The target is an SgcJ/EcaC family oxidoreductase from Myxococcota.

Target sequence: MASSASQAGAEDTTTPSTDEKAIRDLVEAWAQAVRDGDMDGVLAHHTMDVVMFDVPLPLQRTGLAAYRAAWEPFLSGGPHRGFTLGELSITAGGAAAFCHALVRVGDENDFAVRLTLGLVKARGRWLIAHEHHSAPLAEG

Starting minibinder: GKRERIKRVKKAFLKLYREYQAKRRELKRKARESGGEERERYERAIEELDEAFAPWQTFYFLVRLTGELPPKKPPSEEEMEELFKRLP

In silico complex, binder last:
């Protein structure tokens, strides 16, 4: 009795699992660009009007130029092969999604950055519209 | 070694951050108690203080995140102390 069942689920582009896969691939590509020190790759997945909340001043950054400026000090130190996203969790709707993860660099450091991304779907493609980095208050 | 340099950076950051916060609170109080051009002077001083301290926040944040000393260095402790004294 041979199985000839179709791959119907793989052809369904409207399901949350299809969107979740696309977002996971996007976020992993972004993380790989960070590891490689590839600024163009870091920017490639964001909307033109992205809003970023980062740990250091200023209070917020708007637009790709300001977003680039936020990443320049980190990436200028060279590749960060130890850059990882732990506990990545994705919640996708039809046209908007969010995800969160814990960012670490290397295995010796207890310090982690909380990452939250807000995503929008435009013309069939997901893009990051909001990127939030935070950490608990720990120093007295 | 690297560990000792990071320890010195942490100590310097904590000292400067405490002074930055104290100066910022003082400037905010003075701005709140002032009006007109005097208030604007204090508000501009707060902006200058924040712009000058932002590199230290970035530098220390990256040290915490990576465990390495970033190549772009913040202003020296002496430069920061001089700024704290100069601002109104």
């Amino acid at each position: 009795m041979a199985s000839s069942a179709s791959q119907a689920g793989a052809e369904d582009t409207t399901t949350p699992s299809t969107d979740e896969k696309a977002i996971r691939d996007l976020v992993e590509a972004w993380a790989q660009a960070v590891r490689d020190g590839d600024m163009d790759g870091v920017l490639a997945h964001h909307t033109m009007d992205v809003v970023m909340f980062d740990v250091p001043l200023p209070l917020q950054r708007t637009g790709l130029a300001a977003y680039r400026a936020a990443w320049e000090p980190f990436l200028s130190g060279g590749p960060h092969r130890g850059f990882t996203l732990g506990e990545l969790s994705i919640t996708a709707g039809g046209a908007a999604a969010f995800c969160h993860a814990l960012v670490r660099v290397g295995d010796e450091n207890d310090f982690a950055v909380r990452l939250t991304l807000g995503l929008v779907k435009a013309r069939g493609r997901w893009l990051i519209a909001h990127e939030h980095h935070s950490a608990p208050l720990a120093e007295g | 070694g690297k560990r000792e340099r990071i320890k010195r950076v942490k100590k310097a950051f904590l000292k400067l951050y405490r002074e930055y916060q104290a100066k910022r609170r003082e400037l905010k109080r003075k701005a709140r108690e002032s009006g007109g051009e005097e208030r604007e002077r204090y508000e501009r001083a707060i902006e200058e203080l924040d712009e000058a301290f932002a590199p230290w926040q970035t530098f220390y944040f990256l040290v915490r995140l990576t465990g390495e000393l970033p190549p772009k260095k913040p202003p020296s402790e002496e430069e920061m102390e001089e700024l704290f004294k100069r601002l109104p």

All the structures and binding outcomes described here are predicted by computation, and none has been measured.

What does F61Y+R64H do to the starting design, our first parent sequence? In the binder's second helix, F61 lies against target V55, P56, F111 and V113, while R64 touches target F111 and makes a backbone hydrogen bond to N109.

Prediction: The variant ranks far worse, with no reliable binding pose. A hydroxyl may be unwelcome among those nonpolar residues, or histidine may lack arginine's reach. Edits carry forward only when a variant ranks better, so both are dropped.

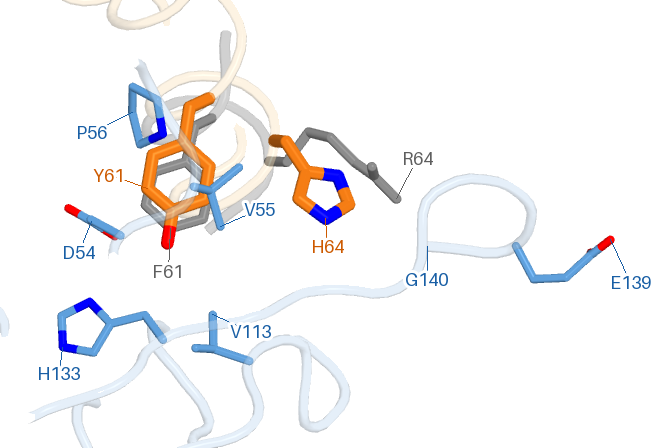
F61Y+R64H near target V55, P56 and V113, with old side chains gray, new ones orange and target residues blue. Here and below, any dashes link polar atoms that lie close in one sampled model; the discussion ignores those that don't recur across predictions.

How does D50N+L62A+P71G fare? On the binder's second helix, D50 meets target L57 and L62 meets target P73 and F74. Binder P71, in the following loop, rests on target G77.

Prediction: It ranks far worse, and the binder cannot be placed with confidence. Alanine probably covers too little of the proline and phenylalanine rings, and glycine may loosen the loop.

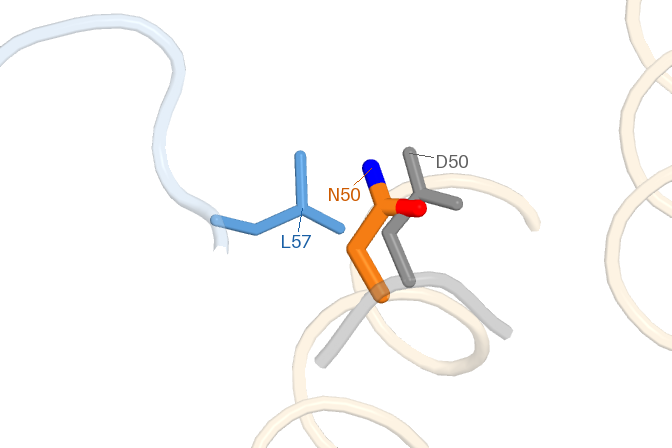
D50N beside target L57.

What about T58F+G67Q+P71N? Binder T58 sits against target P56 and P73. In the binder's loop, G67 grazes target N109 and P71 contacts target G77.

Prediction: This too ranks far worse, without a dependable pose. Phenylalanine may be too bulky for threonine's place, though replacing both a glycine and a proline could also reshape the loop.

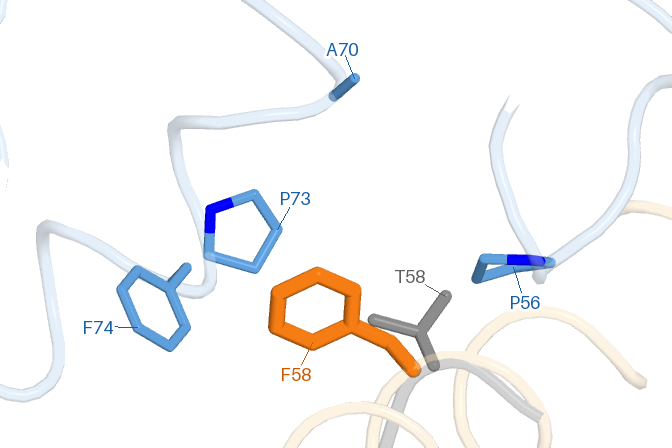
T58F among target P56, A70, P73 and F74.

What happens with R64Q+L65S, near the end of the binder's second helix? Both original residues touch target F111 and make backbone hydrogen bonds to N109, and L65 also reaches target F74 and V105.

Prediction: The pair ranks far worse and yields no convincing complex. Small, polar serine seems a poor partner for this hydrophobic patch, but its effect cannot be separated from the glutamine's.

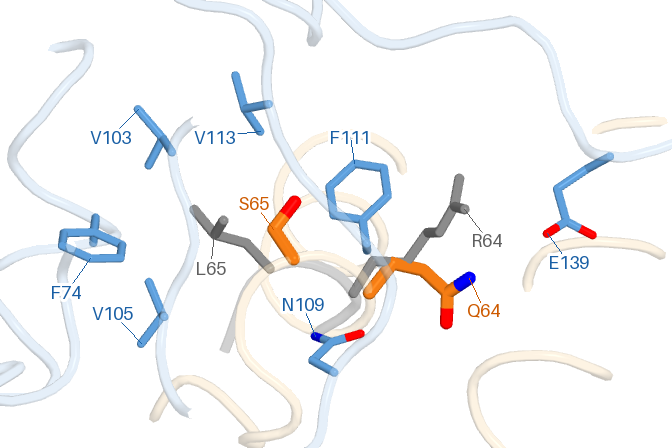
R64Q+L65S overlaid on the parent's pose, near target F74, V105, N109 and F111.

Where does A54I+R64L+L65A land? Binder A54 touches target L57, while binder R64 and L65 lie in the patch around target F111.

Prediction: It ranks far worse, with its placement uncertain. All three replacements are nonpolar, so size may matter as well as chemistry: alanine could leave a gap at 65, and isoleucine could crowd position 54.

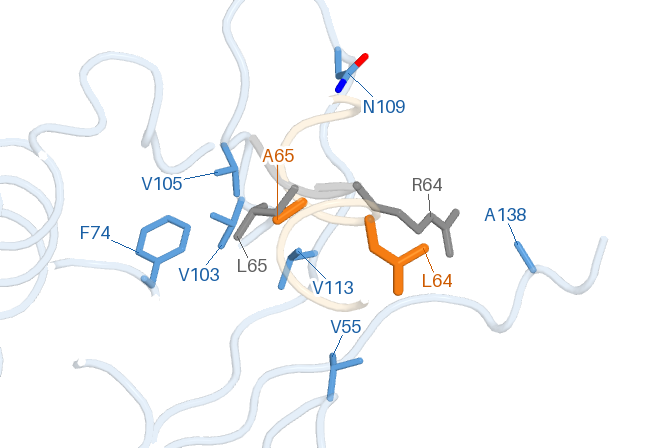
R64L+L65A with target F74, V103, V105 and V113.

How does the binder respond to D50F+T66M+P71L? The original residues contact target L57, F74 and G77, respectively.

Prediction: The design ranks far worse, and no trustworthy pose emerges. Each side chain grows, so crowding is plausible, but no single edit can be blamed.

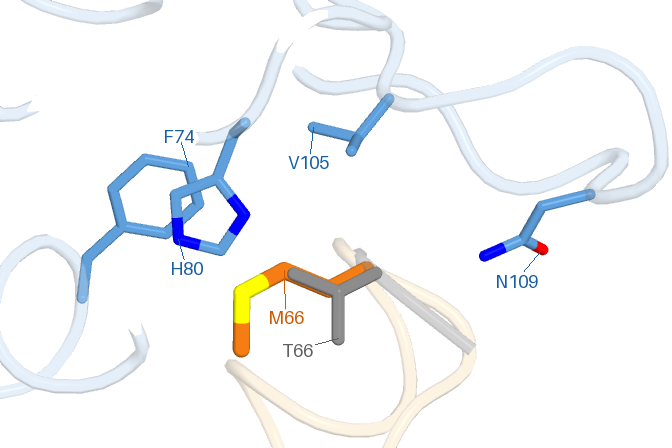
T66M overlaid on the parent's pose, near target F74, H80 and V105.

What follows from D50P+T58Q? Along the binder's second helix, D50 leans on target L57, and T58 on target P56 and P73.

Prediction: The ranking is far worse and the binding mode unresolved. Proline lacks the backbone hydrogen that helices use for bonding, so it may distort this one. The longer glutamine could contribute too.

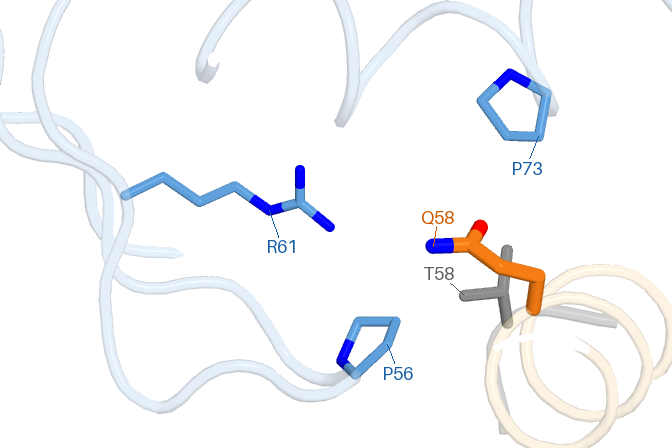
T58Q beside target P56, R61 and P73.

How does L14V+L62G+L65F compare? L14, in the binder's first helix, only brushes target G140. Binder L62 covers target P73 and F74, and L65 meets target F74, V105 and F111.

Prediction: It ranks far worse, again without a credible pose. Glycine removes a packing side chain and tends to weaken helices, while a rigid ring may not fit where leucine does.

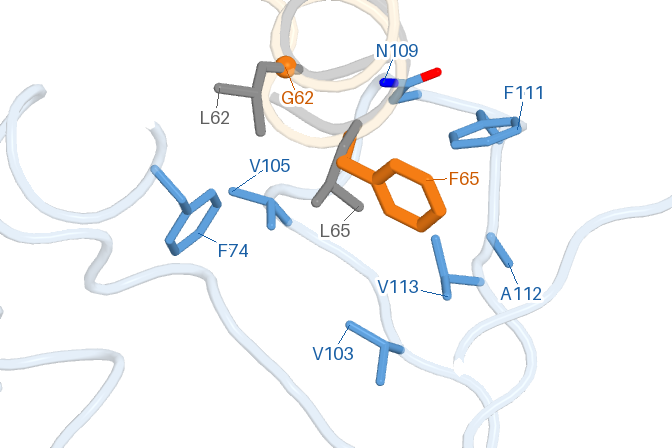
L62G+L65F overlaid on the parent's pose, near target F74, V105 and F111.

What of F61E+L65I? The two original binder residues share target F111, with F61 also against target V55, P56 and V113, and L65 against target F74 and V105.

Prediction: The variant ranks far worse and has no well-defined position on the target. Burying a negative charge among hydrophobic residues is the likeliest cost, although isoleucine's different branching may add to it.

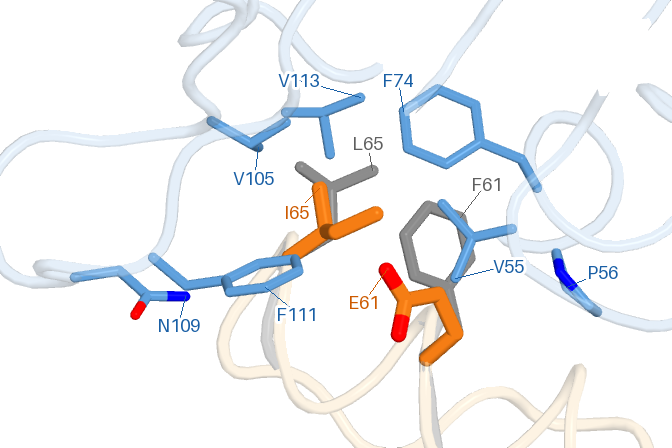
F61E+L65I overlaid on the parent's pose, near target V55, F74, F111 and V113.

What comes of L14F+Y20W+L62I? In the binder's first helix, L14 and Y20 make only glancing contact with target G140 and L57, respectively. Binder L62 rests on target P73 and F74.

Prediction: This ranks better and becomes the parent sequence. Binder F14 lies against target L137, A138 and E139, W20 settles on target L57, and I62 keeps leucine's partners. Nearby, binder Y17 gains target L137, K10 reaches target E139, and R18 forms a salt bridge with that same glutamate. Binder T58 and F61 lose target P56. The larger rings probably help draw the first helix into the interface, though no edit is tested alone.

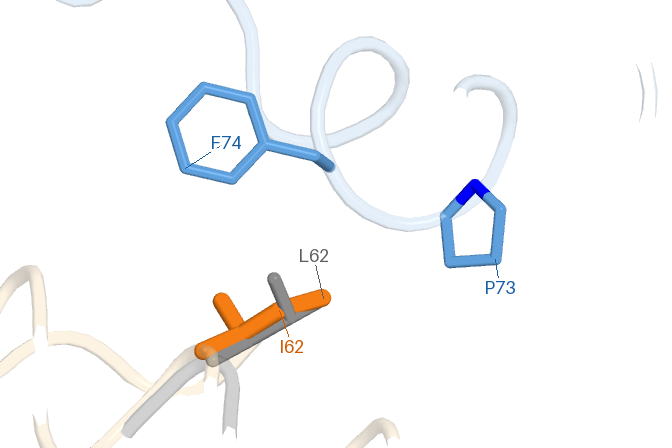
L62I against target P73 and F74.

What does F14W+F61I do? In the current parent sequence, F14 touches target L137, A138 and E139, and F61 touches target V55, F111, A135 and L137.

Prediction: The design ranks better, and both edits carry forward. W14 keeps the same partners, while I61 retains only target V55 and F111. Binder K10 loses its packing and hydrogen bond with target E139, and L65 loses target R104. These losses do not explain the improvement, though isoleucine may sit more comfortably at 61.

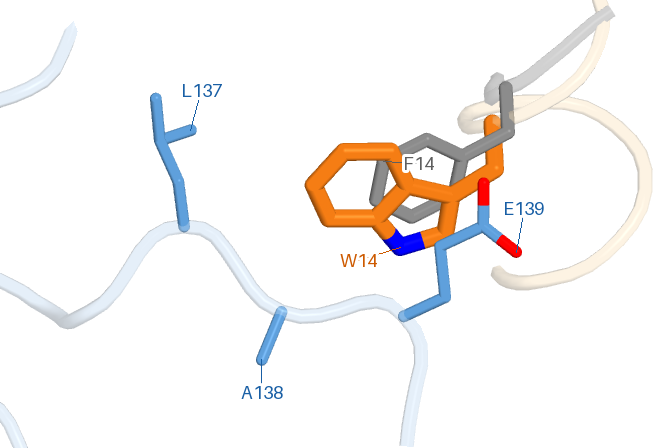
F14W beside target L137, A138 and E139.

How does I62F+L65Y turn out? Binder I62 contacts target P73 and F74, and L65 now contacts target F111 and V113.

Prediction: It ranks far worse, leaving the pose in doubt. Two aromatic rings about one helical turn apart may need more room than this surface offers.

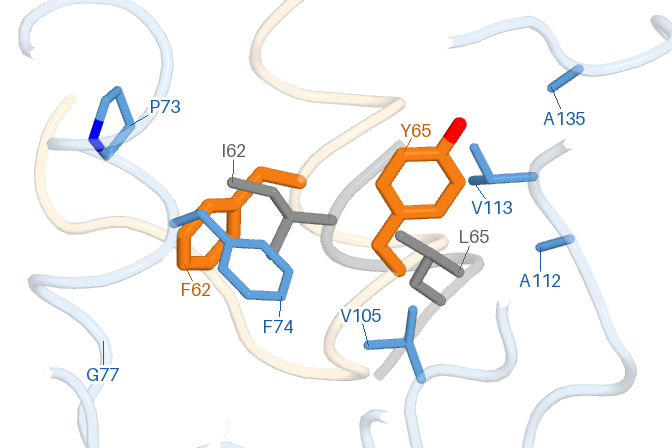
I62F+L65Y near target P73, F74, V105 and V113.

Where does W14F+K28R+L65M stand? Binder W14 lies along target L137 to E139, K28 in the first helix has no lasting target contact, and L65 meets target F111 and V113.

Prediction: It ranks about level, so the parent sequence stays. F14 holds tryptophan's contacts, and M65 adds target V103, V105 and a backbone hydrogen bond to N109. Binder K10 and R64 gain hydrogen bonds to target E139 and N109, respectively. Flexible methionine appears to be tolerated, yet the extra contacts bring no net advantage.

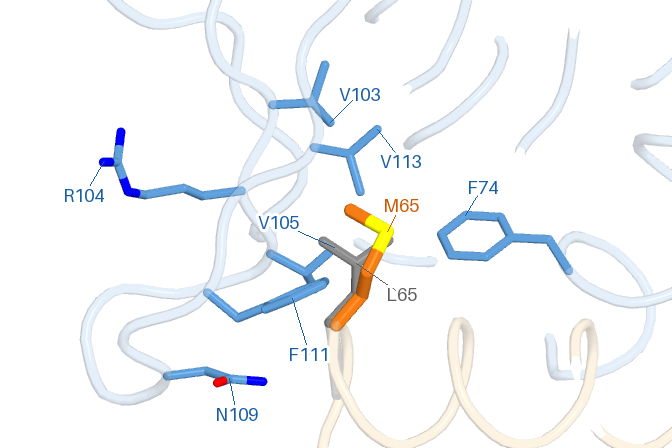
L65M among target V103, V105, N109, F111 and V113.

And W14F+W20Y+L65M? Binder W14 and L65 start from the same contacts as in the previous trial, and W20 rests on target L57.

Prediction: This combination ranks worse. F14 and M65 touch the same partners as in that trial, and binder R64 gains a salt bridge with target D110, but Y20 has no stable contact. The two variants differ only at positions 20 and 28, and 28 makes no steady contact, so losing tryptophan's reach to target L57 is the probable cause.

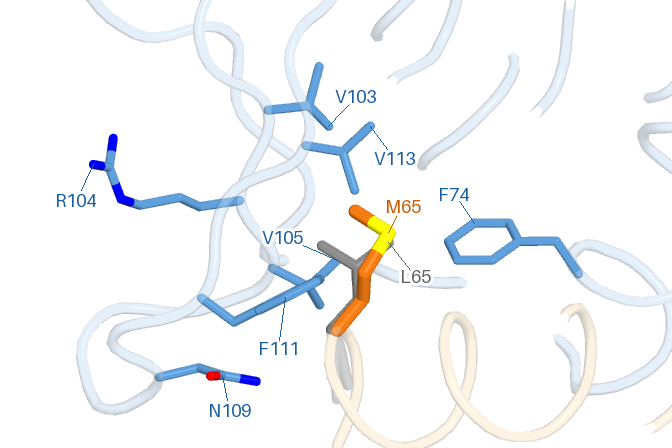
L65M with target F74, V103, V105 and F111.

What is the effect of Q57M+L65I? Q57, in the binder's second helix, touches target P56 and hydrogen bonds to the backbone of target L57. Binder L65 sits on target F111 and V113.

Prediction: The pair ranks worse. M57 touches target P56 and L57 but loses the hydrogen bond. I65 adds target V103 and a backbone bond to N109, and binder T58 regains target P56, while binder T66 and P71 lose target V105 and S76, respectively. Removing glutamine's amide is a plausible cost, as is a shift in packing around the isoleucine.

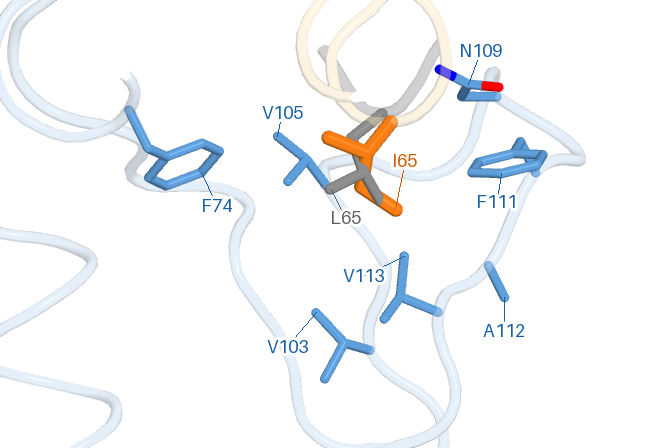
L65I near target V103, N109, F111 and V113.

How does K10S+W14F+P55K rank? Binder K10 skims target E139 and G140, W14 covers target L137 to E139, and P55, within the second helix, has no consistent target contact.

Prediction: It ranks better, and all three edits enter the parent sequence. F14 keeps the same neighbors, and neither S10 nor K55 steadily touches the target. Binder I61 gains target V113, and L65 gains target V103 and R104. Removing the proline may let the helix seat more evenly. W14F has already appeared in variants that do not improve, which points toward the other edits without isolating either.

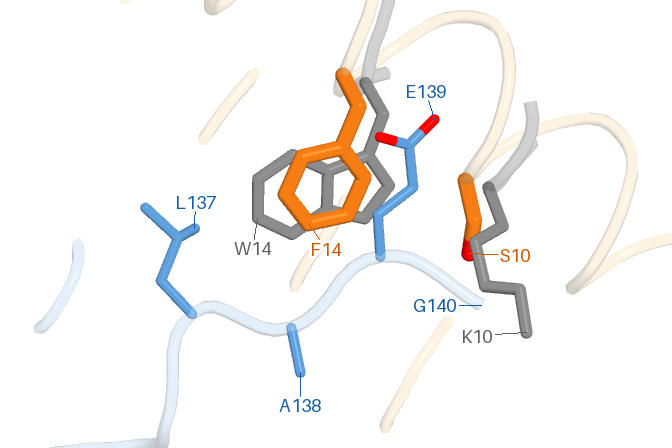
K10S+W14F beside target L137, A138, E139 and G140.

What happens with I61Y+T66S? Binder I61 nestles against target V55, F111 and V113, and T66 against target F74 and V105.

Prediction: The result ranks far worse, with no reliable arrangement of the two chains. As in the first trial, tyrosine may push a hydroxyl into nonpolar surroundings. Serine also gives up a methyl group that probably helps threonine pack.

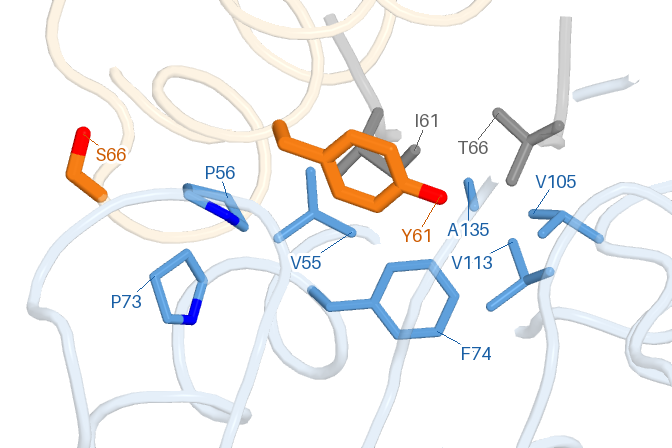
I61Y+T66S near target V55, F74, V105 and V113.

How does R64M+L65P+P71S fare? Binder R64 and L65 both touch target F111 and make backbone bonds to N109, with L65 also spanning target V103 to V105 and V113. Binder P71 meets target S76 and G77.

Prediction: It ranks far worse and cannot be confidently positioned. Proline at 65 probably disturbs the helix end while removing leucine's broad contact, though the other edits may share the cost.

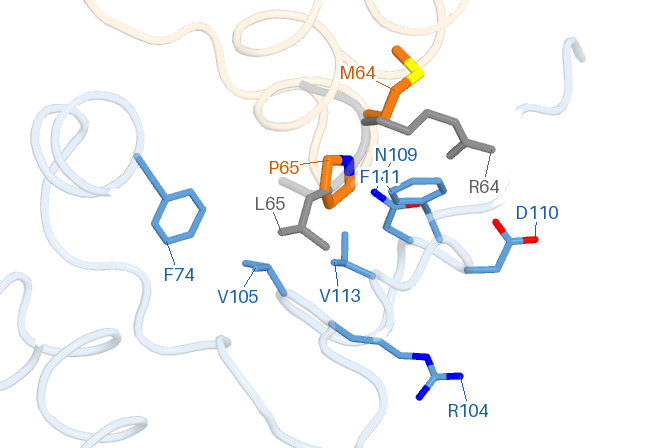
R64M+L65P overlaid on the parent's pose, near target V105, N109 and F111.

What does F14L+I61F do, restoring two starting residues? Binder F14 contacts target L137, A138 and E139, and I61 contacts target V55, F111 and V113.

Prediction: The variant ranks far worse. L14 makes no steady contact, binder Y17 loses target L137, and the salt bridge from R18 to target E139 disappears. F61 keeps target V55 and F111 but not V113, and binder K2 gains a salt bridge with target E108. The pattern suggests that a ring at 14 anchors the first helix, although I61F may also contribute.

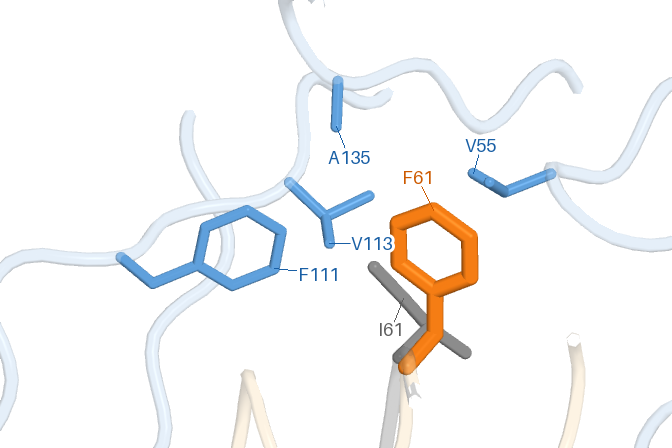
I61F among target V55, F111, V113 and A135.

The best design overall carries K10S+L14F+Y20W+P55K+F61I+L62I. It ranks far better than the start, and its interface is predicted with confidence.

Final sequence: GKRERIKRVSKAFFKLYREWQAKRRELKRKARESGGEERERYERAIEELDEAFAKWQTFYIIVRLTGELPPKKPPSEEEMEELFKRLP

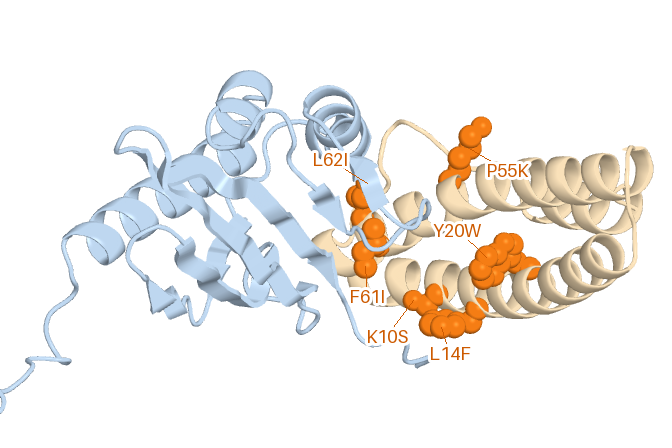
The whole final complex, with the target pale blue, the binder pale orange and side chains that differ from the start as orange spheres.

The predictions favor a binder that engages this target with two helices and a largely hydrophobic face. On the binder's second helix, they favor medium-sized aliphatic side chains: I61 against target V55, F111 and V113, isoleucine or leucine at 62 against target P73 and F74, and L65 against target V103, V105, F111 and V113, where methionine also seems acceptable. Binder Q57 supplies a hydrogen bond to the backbone of target L57, and R64 and L65 make backbone bonds to target N109. Binder D50, A54, T58, T66 and P71 complete the packing.

On the first helix, the predictions favor phenylalanine or tryptophan at 14 against target L137 to E139, and tryptophan at 20 to reach target L57. Binder Y17 supports these by touching target L137, as does R18 by pairing with target E139.

Because edits always come in groups, what to avoid is inferred. Designs rank worse when they include a charge or hydroxyl at 61, very small or aromatic residues at 62 or 65, larger side chains at 58, a replacement for Q57 or P71, or a new proline in the second helix. For predicted binding to this target, a side chain's size and shape appear to matter as much as its hydrophobicity.